Q: The target is a bacterial WbqC family protein: MTDRTSAAVAAPAAARAHCVVVSQPMYFPWVGMLEQIRLADTFVFYDDVQFARRSFTKRVQLKTAQGVRWMSVPLRAPGFDDRIDEVEVDDSEGWREQHRAQLAQSCRGAPHLQDALALLDGVLGLPTTSLCELARASMVALADYFGLAAGTAFRDSSRLGVPGAKTVRLLDICRHVGAARYVTGHGASRYLEHARFDEAGIAVEYMDYQLRPYAQGHGAFTPYVSALDLVANCGREGARHIVSGTIGWREMLARQAAAAPAPARAEED

The starting binder is a nanobody: QLQLVESGGGLVQAGGSMRLSCAASRNVTVFYMGWHRQAPGKQRELVAKIFLRYTQYADSVKGRFTISRDNTKNTVYLQMNSLKVEDTAVYYCAASRIATLETYWGQGTQVTVSS

Structure prediction before any mutation:
């Protein structure tokens, strides 16, 4: 009798298929952005698109005894058509010291509060008034703290020389950096033209977030706060919470068609 | 473990130019990279530093020196123009993480500017 067990040859995973994320810079974002950085071979800061007044580039949530509160960077009167990379902070308000105080209060008694304060101080100590540079630095500092970025190349869309807007530009950026996979957060399901990526041979995948609780202050676990909260409460071992995978876009859309509205998130992609 | 190796130092006449290189043993994209110098009898001082797109220069070199990096070669450069005798020092490459005191230093390279 012949041995039939050789049929168990696994297809190689699309082996080291080049994964691209394209995301707006965000100010000390929630863990979901660190998940995307971990998965990316190339992470493109989408820094030359129009700044939106509700942008997570300028703000993030912290947990307090009175509930979740915004920690927002004050801005010098941004113009209607300013790009993200043109927005300046308003240092007349003393906001850097205020943010430090907010974080210290939010994470009072946390075992690694000193690490979270050091990350904040390191980023806010940069002598720049560019919101985009501060947000970029905050994301890189968080990713470095958790050891997530050793294999990630960071690029800026403003330096790629790829013109255009919307889905077509995203596709052209992916082609420019040689992507085989494009990973994104749930907000993109509302506008992305998935068939165009399929036609180009680029697999669109969505984050399948595994929001594992960790000990937080101030009562029940809240997942959509700054990753500075994870730093303060877990230290470098918090990296164990940054393990989410992805699902294909067809499965994502099927889940959305079958489900109640998705929970609120700290930022949109 | 990160190792840093400087090169490009030597003797140059005042008004001249020189380019220093710092080769890193691994990817340094997430590091704060910098050049420091120590003149005889003086304390080590920051000359220039770079993190992502942010750069900073000592006032004494601003407009004359340019820090840059080539991530494909894990290398950081210091272009020094309009050199002065006062620029004579040992130049050290440094790398540090933004949130810690952990700093890696090169062995240094001598720059001598003659009048």
């Amino acid at each position: 009798m012949t041995d039939r067990t050789s049929a168990a040859v696994a297809a190689p995973a699309a082996a080291r298929a080049h994964c691209v994320v394209v995301s707006q810079p965000m100010y000390f974002p929630w863990v979901g952005m660190l998940e995307q950085i971990r998965l990316a071979d190339t992470f493109v800061f989408y820094d030359d698109v129009q700044f939106a007044r509700r942008s997570f580039t300028k703000r993030v949530q912290l947990k307090t005894a009175q509930g979740v509160r915004w920690m927002s960077v004050p801005l010098r009167a941004p113009g209607f058509d300013d790009r993200i990379d043109e927005v300046e902070v308003d240092d007349s308000e003393g906001w850097r010291e205020q943010h430090r105080a907010q974080l210290a209060q939010s994470c009072r008694g946390a075992p690694h509060l000193q690490d979270a304060l050091a990350l904040l101080d390191g980023v806010l100590g940069l002598p720049t008034t560019s919101l985009c540079e501060l947000a970029r630095a905050s994301m890189v500092a968080l990713a470095d703290y958790f050891g997530l970025a050793a294999g990630t190349a960071f690029r800026d869309s403003s330096r790629l020389g790829v013109p255009g807007a919307k889905t077509v530009r995203l596709l052209d950026i992916c082609r420019h950096v040689g992507a085989a996979r494009y990973v994104t957060g749930h907000g993109a399901s509302r506008y992305l033209e998935h068939a165009r990526f399929d036609e180009a041979g680029i697999a669109v995948e969505y984050m399948d977030y595994q929001l594992r609780p960790y000990a937080q202050g101030h009562g029940a676990f809240t997942p959509y706060v700054s990753a500075l909260d994870l730093v303060a409460n877990c230290g470098r071992e918090g990296a164990r919470h940054i393990v989410s995978g992805t699902i294909g876009w067809r499965e994502m859309l099927a889940r959305q068609a079958a489900a109640a509205p998705a929970p609120a998130r700290a930022e949109e992609d | 473990q990160l190792q840093l190796v400087e090169s490009g130092g030597g003797l140059v006449q005042a008004g001249g130019s020189m380019r220093l290189s710092c080769a890193a043993s691994r990817n340094v994209t997430v590091f704060y990279m910098g050049w420091h110098r120590q003149a005889p009898g003086k304390q080590r001082e920051l000359v220039a530093k770079i993190f992502l797109r942010y750069t900073q220069y000592a006032d004494s070199v601003k407009g004359r020196f340019t820090i840059s990096r080539d991530n494909t070669k894990n290398t950081v450069y210091l272009q020094m123009n309009s050199l002065k005798v006062e620029d004579t020092a040992v130049y050290y490459c440094a790398a540090s993480r933004i949130a810690t005191l952990e700093t890696y230093w090169g062995q240094g390279t001598q720059v001598t500017v003659s009048s």

Where do they meet?

A: On a largely helical patch of the target, where hydrophobic Leu119, Val123, Leu126 and Val140 are flanked by charged residues. The binder contributes Val30 and Tyr32 from CDR1, residues 51 to 54 from CDR2, and 97 to 99 from CDR3, numbered sequentially rather than by an antibody scheme. All structures and binding changes here are computed, not measured in a lab.

Q: What happens with the binder edits Tyr32 to Phe, Phe51 to Leu and Thr100 to Ser?

A: Predicted binding is improved, so this mutant becomes the reference, the design that further edits build on. Phe32 still lies against target Leu126. Leu51 only grazes target Ala137, where the ring covered Leu126, Ala137 and Val140, and Ser100 loses a faint touch on target Arg236. These contacts don't explain the gain, and no single edit can be credited.

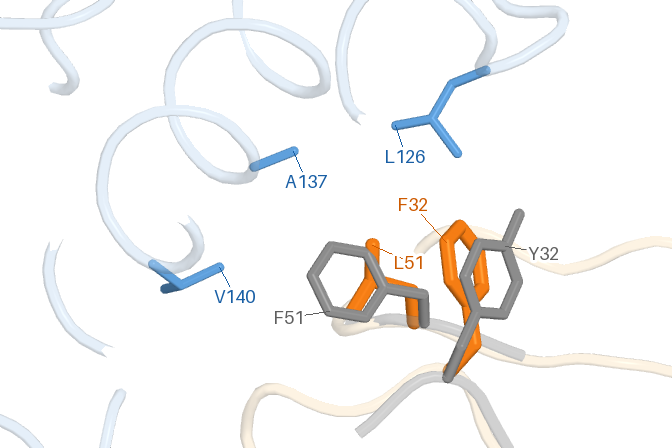
Phe51 to Leu and Tyr32 to Phe, with old side chains gray, new ones orange, and target Leu126, Ala137 and Val140 blue. Only one of the repeated predictions is pictured each time, with dashes for its possible hydrogen bonds; some don't hold up in repeat predictions, and the text doesn't count them.

Q: And Leu52 to Asn?

A: It scores far below the reference. Leucine rests on target Val140, whereas the asparagine mutant cannot be placed reliably. A polar amide is probably a poor partner for that nonpolar surface.

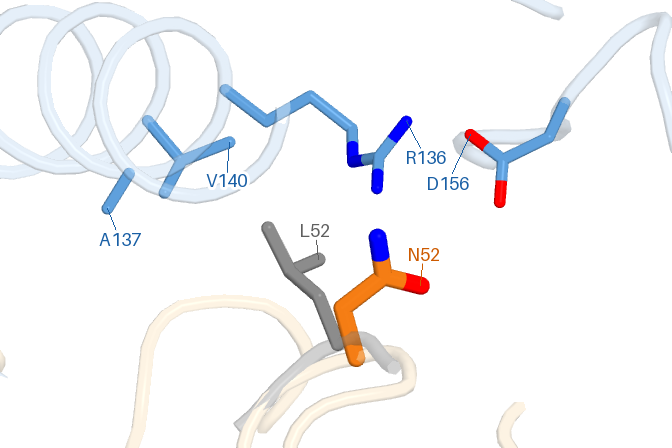
Leu52 to Asn, overlaid on the reference pose, near target Arg136, Ala137 and Val140.

Q: What about Leu51 to Asp?

A: This mutant is far less likely to bind, by the model, and its pose is uncertain. Although leucine only brushes target Ala137, a charge here may be costly to shield from water.

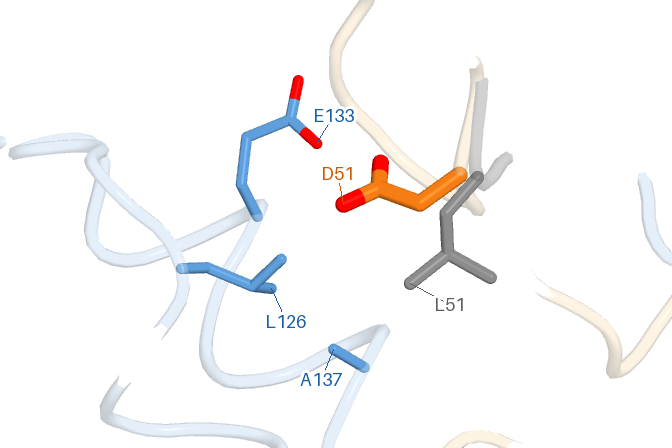
Leu51 to Asp, overlaid on the reference pose, near target Leu126, Glu133 and Ala137.

Q: How does Leu52 to Asp fare?

A: Predicted binding is greatly reduced, with no dependable pose. Two polar replacements of roughly leucine's size have now failed, suggesting that target Val140 needs a hydrophobic partner here.

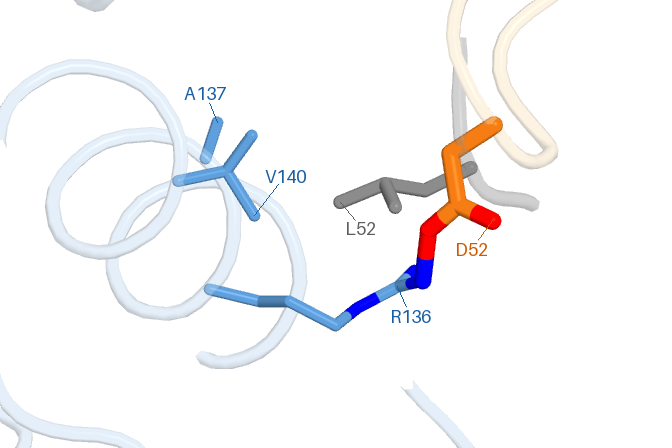
Leu52 to Asp beside target Arg136, Ala137 and Val140.

Q: And Ile98 to His?

A: It scores far below the reference. Isoleucine fits against target Gly122, Val123 and Ala141, while histidine leaves the binder's placement unresolved. Those small residues likely form a shallow hollow that suits a branched hydrocarbon better than a flat, polar ring.

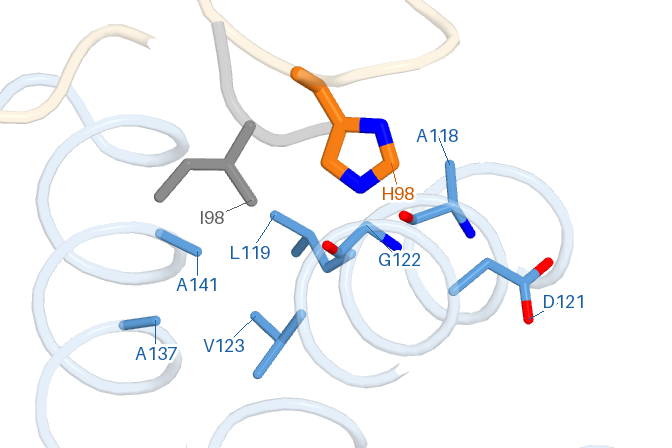
Ile98 to His, overlaid on the reference pose, near target Gly122, Val123 and Ala141.

Q: What of Arg26 to Asn, Ile98 to Met and Ala99 to Leu together?

A: Predicted binding is sharply reduced. Position 26 has no lasting contact either way. Met98 keeps target Gly122 and Val123 but loses Ala141, and Leu99 meets target Ala118 and Leu119 as alanine did. A poorer fit of CDR3 against the helix is plausible, though the edits can't be separated.

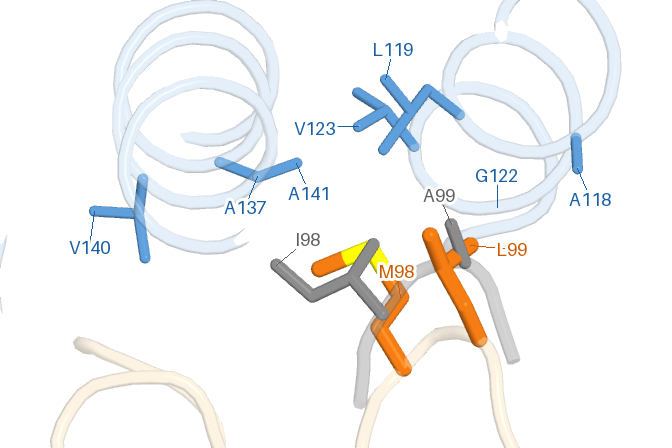
Ile98 to Met and Ala99 to Leu beside target Ala118, Leu119, Gly122, Val123 and Ala141.

Q: What does Tyr54 to Ile do?

A: The mutant is far more likely to bind, by the model, and becomes the reference. Isoleucine keeps tyrosine's contacts with target Leu126 and Pro127 and adds Glu133. A compact, branched side chain seems to nestle against this loop better than a long aromatic one.

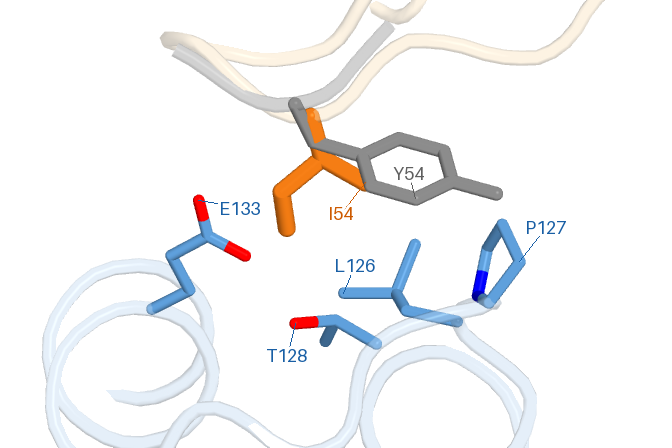
Tyr54 to Ile beside target Leu126, Pro127, Thr128 and Glu133.

Q: And Phe32 to Ile, Gln56 to Tyr and Ser100 to Phe?

A: This scores above the reference and replaces it. Ile32 lets go of target Leu126, and Tyr56 touches target Pro127 more lightly than glutamine did. Where serine had no steady partner, however, Phe100 lies against target Asp144, Tyr145 and Arg236.

Elsewhere, binder Ile98 gains target Leu119 and the backbone of binder Ala99 hydrogen-bonds to target Arg236, while binder Asn27 loses its hydrogen bond to the target's Ala150 backbone. The new ring may seat CDR3 more snugly, but its effect isn't isolated.

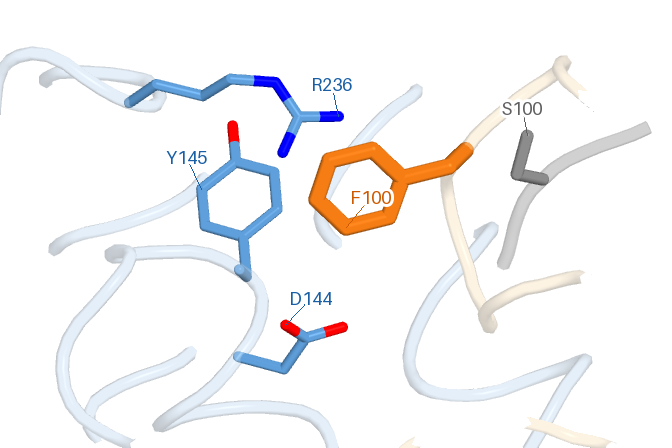
Ser100 to Phe beside target Asp144, Tyr145 and Arg236.

Q: How about Val30 to Asn?

A: Predicted binding is reduced. Both side chains contact target Val140 and Asp144, so the partners alone don't explain it. Perhaps the amide gives up water without gaining a hydrogen bond in return.

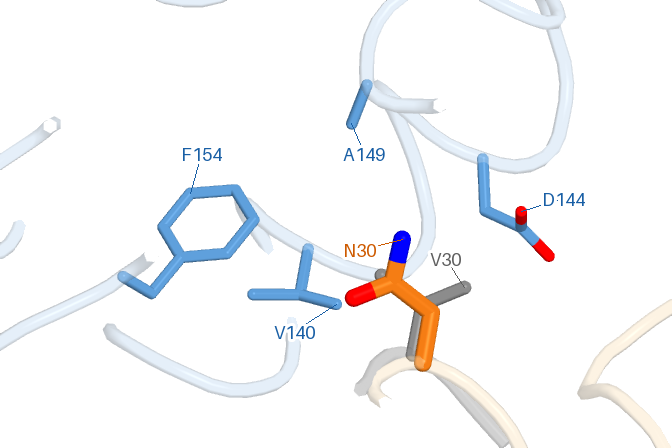
Val30 to Asn beside target Val140 and Asp144.

Q: And Thr55 to Lys, Ala99 to Leu and Phe100 to Lys?

A: By the model, that mutant is less likely to bind. Position 55 skims target Pro127 either way. Leu99 adds target Tyr145 but loses the backbone hydrogen bond to Arg236, and Lys100 keeps none of the ring's contacts. The CDR3 losses probably outweigh the added packing.

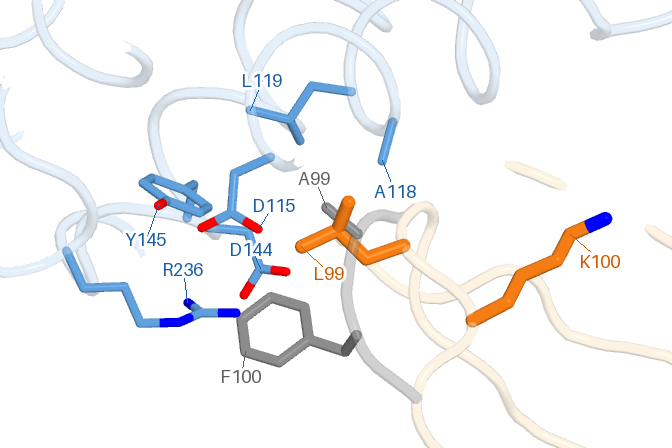
Ala99 to Leu and Phe100 to Lys near target Ala118, Leu119, Asp144, Tyr145 and Arg236.

Q: What comes of Val30 to Phe, Ile54 to Tyr and Phe100 to Thr?

A: It scores far below the reference, with no trustworthy pose to read contacts from. It undoes the favorable isoleucine against the target's Leu126 loop, adds bulk beside target Val140 and removes the ring from target Tyr145. Earlier designs hold a pose with Tyr54, so that reversal is unlikely to be the whole cause.

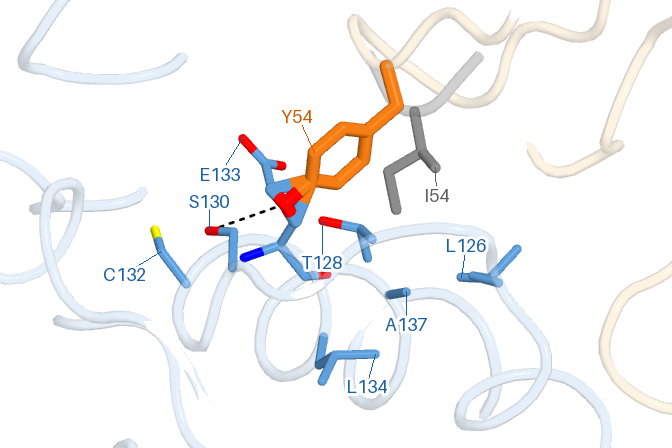
Ile54 to Tyr near target Leu126, Thr128 and Glu133.

Q: And Val30 to Arg, Arg53 to Tyr and Arg97 to Lys?

A: Predicted binding is reduced. Arg30 contacts target Val140 and Phe154, forms a salt bridge with Asp144, and hydrogen-bonds to the backbone of Leu148 and Ala149. Lys97 keeps arginine's salt bridge to target Asp144. Tyr53 trades salt bridges with target Asp47 and Asp156 for a hydrogen bond to Asp156. The culprit is unclear, but extra contacts evidently don't guarantee a gain.

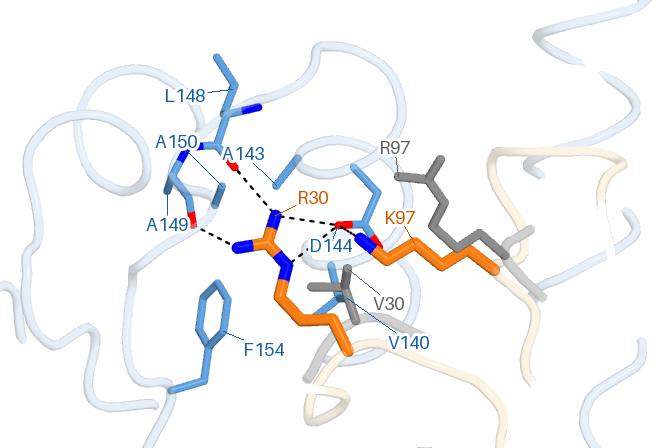
Val30 to Arg and Arg97 to Lys near target Val140, Asp144, Leu148, Ala149 and Phe154.

Q: What about Ile98 to Met, Ala99 to Phe and Phe100 to Tyr?

A: The model finds this far less likely to bind and cannot settle on a pose. In the reference, these residues lie close along the target helices bearing Leu119 and Tyr145. Longer or bulkier side chains may crowd that fit.

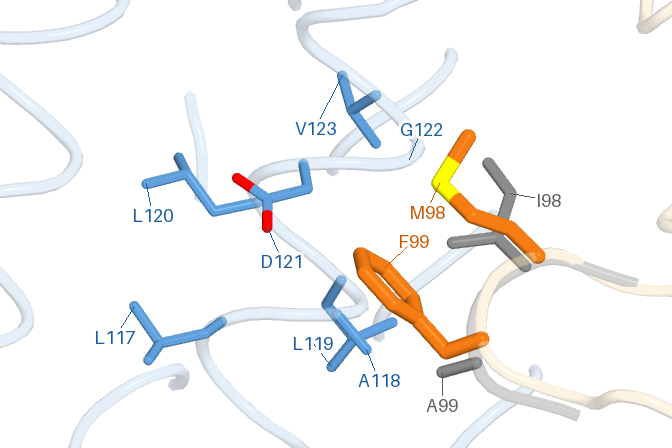
Ile98 to Met and Ala99 to Phe, overlaid on the reference pose, near target Ala118, Leu119, Gly122 and Val123.

Q: And Arg53 to Glu, Arg97 to Asn and Ile98 to Ala?

A: Predicted binding is greatly reduced. Glu53 loses the salt bridges to target Asp47 and Asp156, Asn97 loses the one to Asp144, and Ala98 retains only target Ala141. Binder Ala99's hydrogen bond and binder Phe100's contact with target Asp144 also vanish. Lost charge pairing and thinner packing could both contribute.

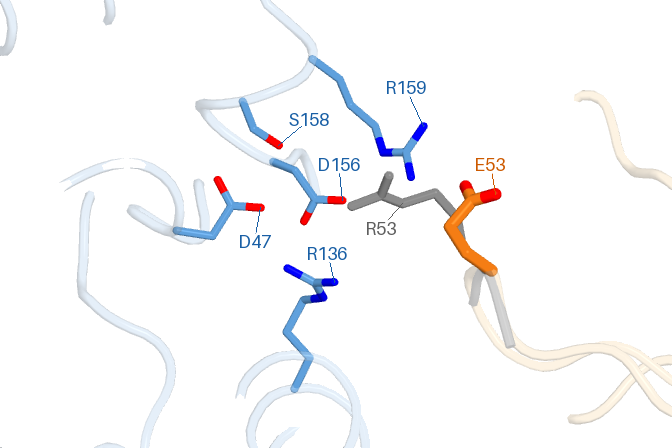
Arg53 to Glu near target Asp47, Arg136, Asp156 and Arg159.

Q: What does Arg53 to Asn do?

A: Predicted binding is essentially unchanged, and the reference keeps arginine. Asparagine replaces the salt bridges with a hydrogen bond to target Asp156, but it also removes a positive charge from beside target Arg136 and Arg159. Arginine's attraction and repulsion may roughly cancel here.

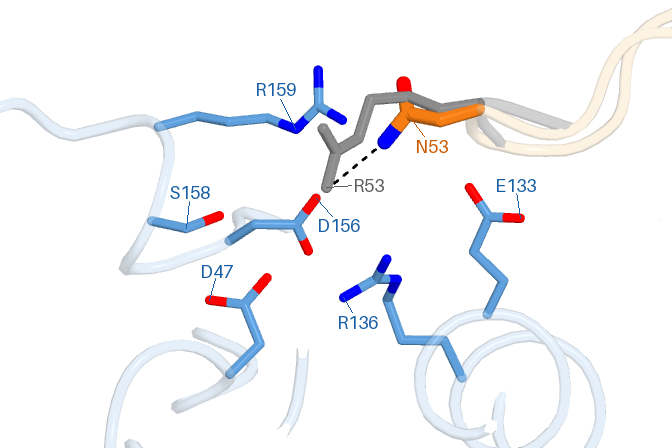
Arg53 to Asn near target Asp47, Arg136, Asp156 and Arg159.

Q: And Val30 to Tyr, Arg53 to Gln and Phe100 to Leu?

A: This mutant scores below the reference. Tyr30 adds target Ala149 and Ala150, and binder Asn27 gains hydrogen bonds to the target backbone at Ala150 and Thr152. But Gln53 lacks the salt bridges, Leu100 scarcely reaches target Arg236, binder Ile98 loses target Leu119, and binder Ala99 loses its hydrogen bond. The CDR1 gains apparently don't cover these losses.

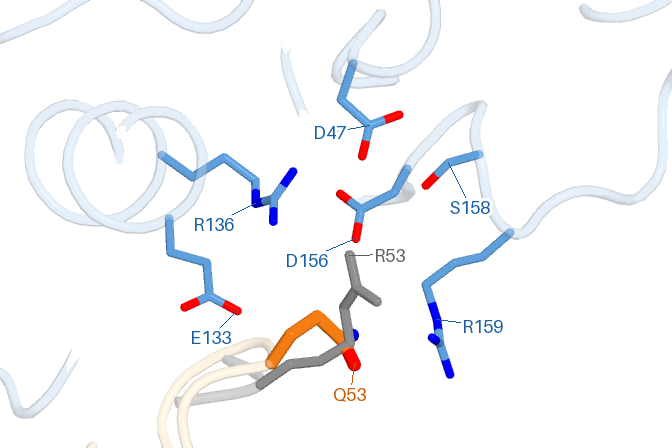
Arg53 to Gln near target Asp47, Asp156 and Arg159.

Q: Which design is best overall?

A: The one carrying Tyr32 to Ile, Phe51 to Leu, Tyr54 to Ile, Gln56 to Tyr and Thr100 to Phe. It scores far above the start, with a confidently predicted interface: QLQLVESGGGLVQAGGSMRLSCAASRNVTVFIMGWHRQAPGKQRELVAKILLRITYYADSVKGRFTISRDNTKNTVYLQMNSLKVEDTAVYYCAASRIAFLETYWGQGTQVTVSS

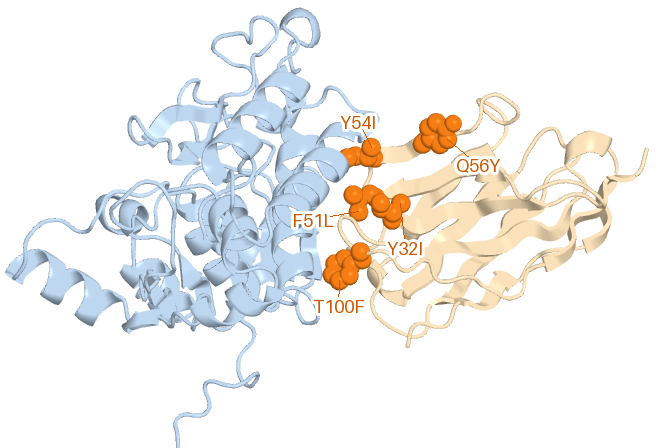
The final complex, with the target pale blue, the binder pale orange and side chains that differ from the start as orange spheres.

Q: So what does this target want from a binder?

A: The predictions favor closely fitting hydrophobic side chains: binder Val30 and Leu52 on target Val140, binder Leu51 and Ile54 on the target's Leu126 loop, and binder Ile98 against target Gly122, Val123 and Ala141. Combined edits suggest, less firmly, a small Ala99 and an aromatic Phe100 by target Tyr145 and Arg236. Binder Arg97 pairs with target Asp144, though its contribution is never isolated, while position 53 accepts either arginine or asparagine.

The predictions argue against polar replacements at binder positions 30, 51, 52 and 98, against tyrosine at 54, and probably against extra bulk at 99.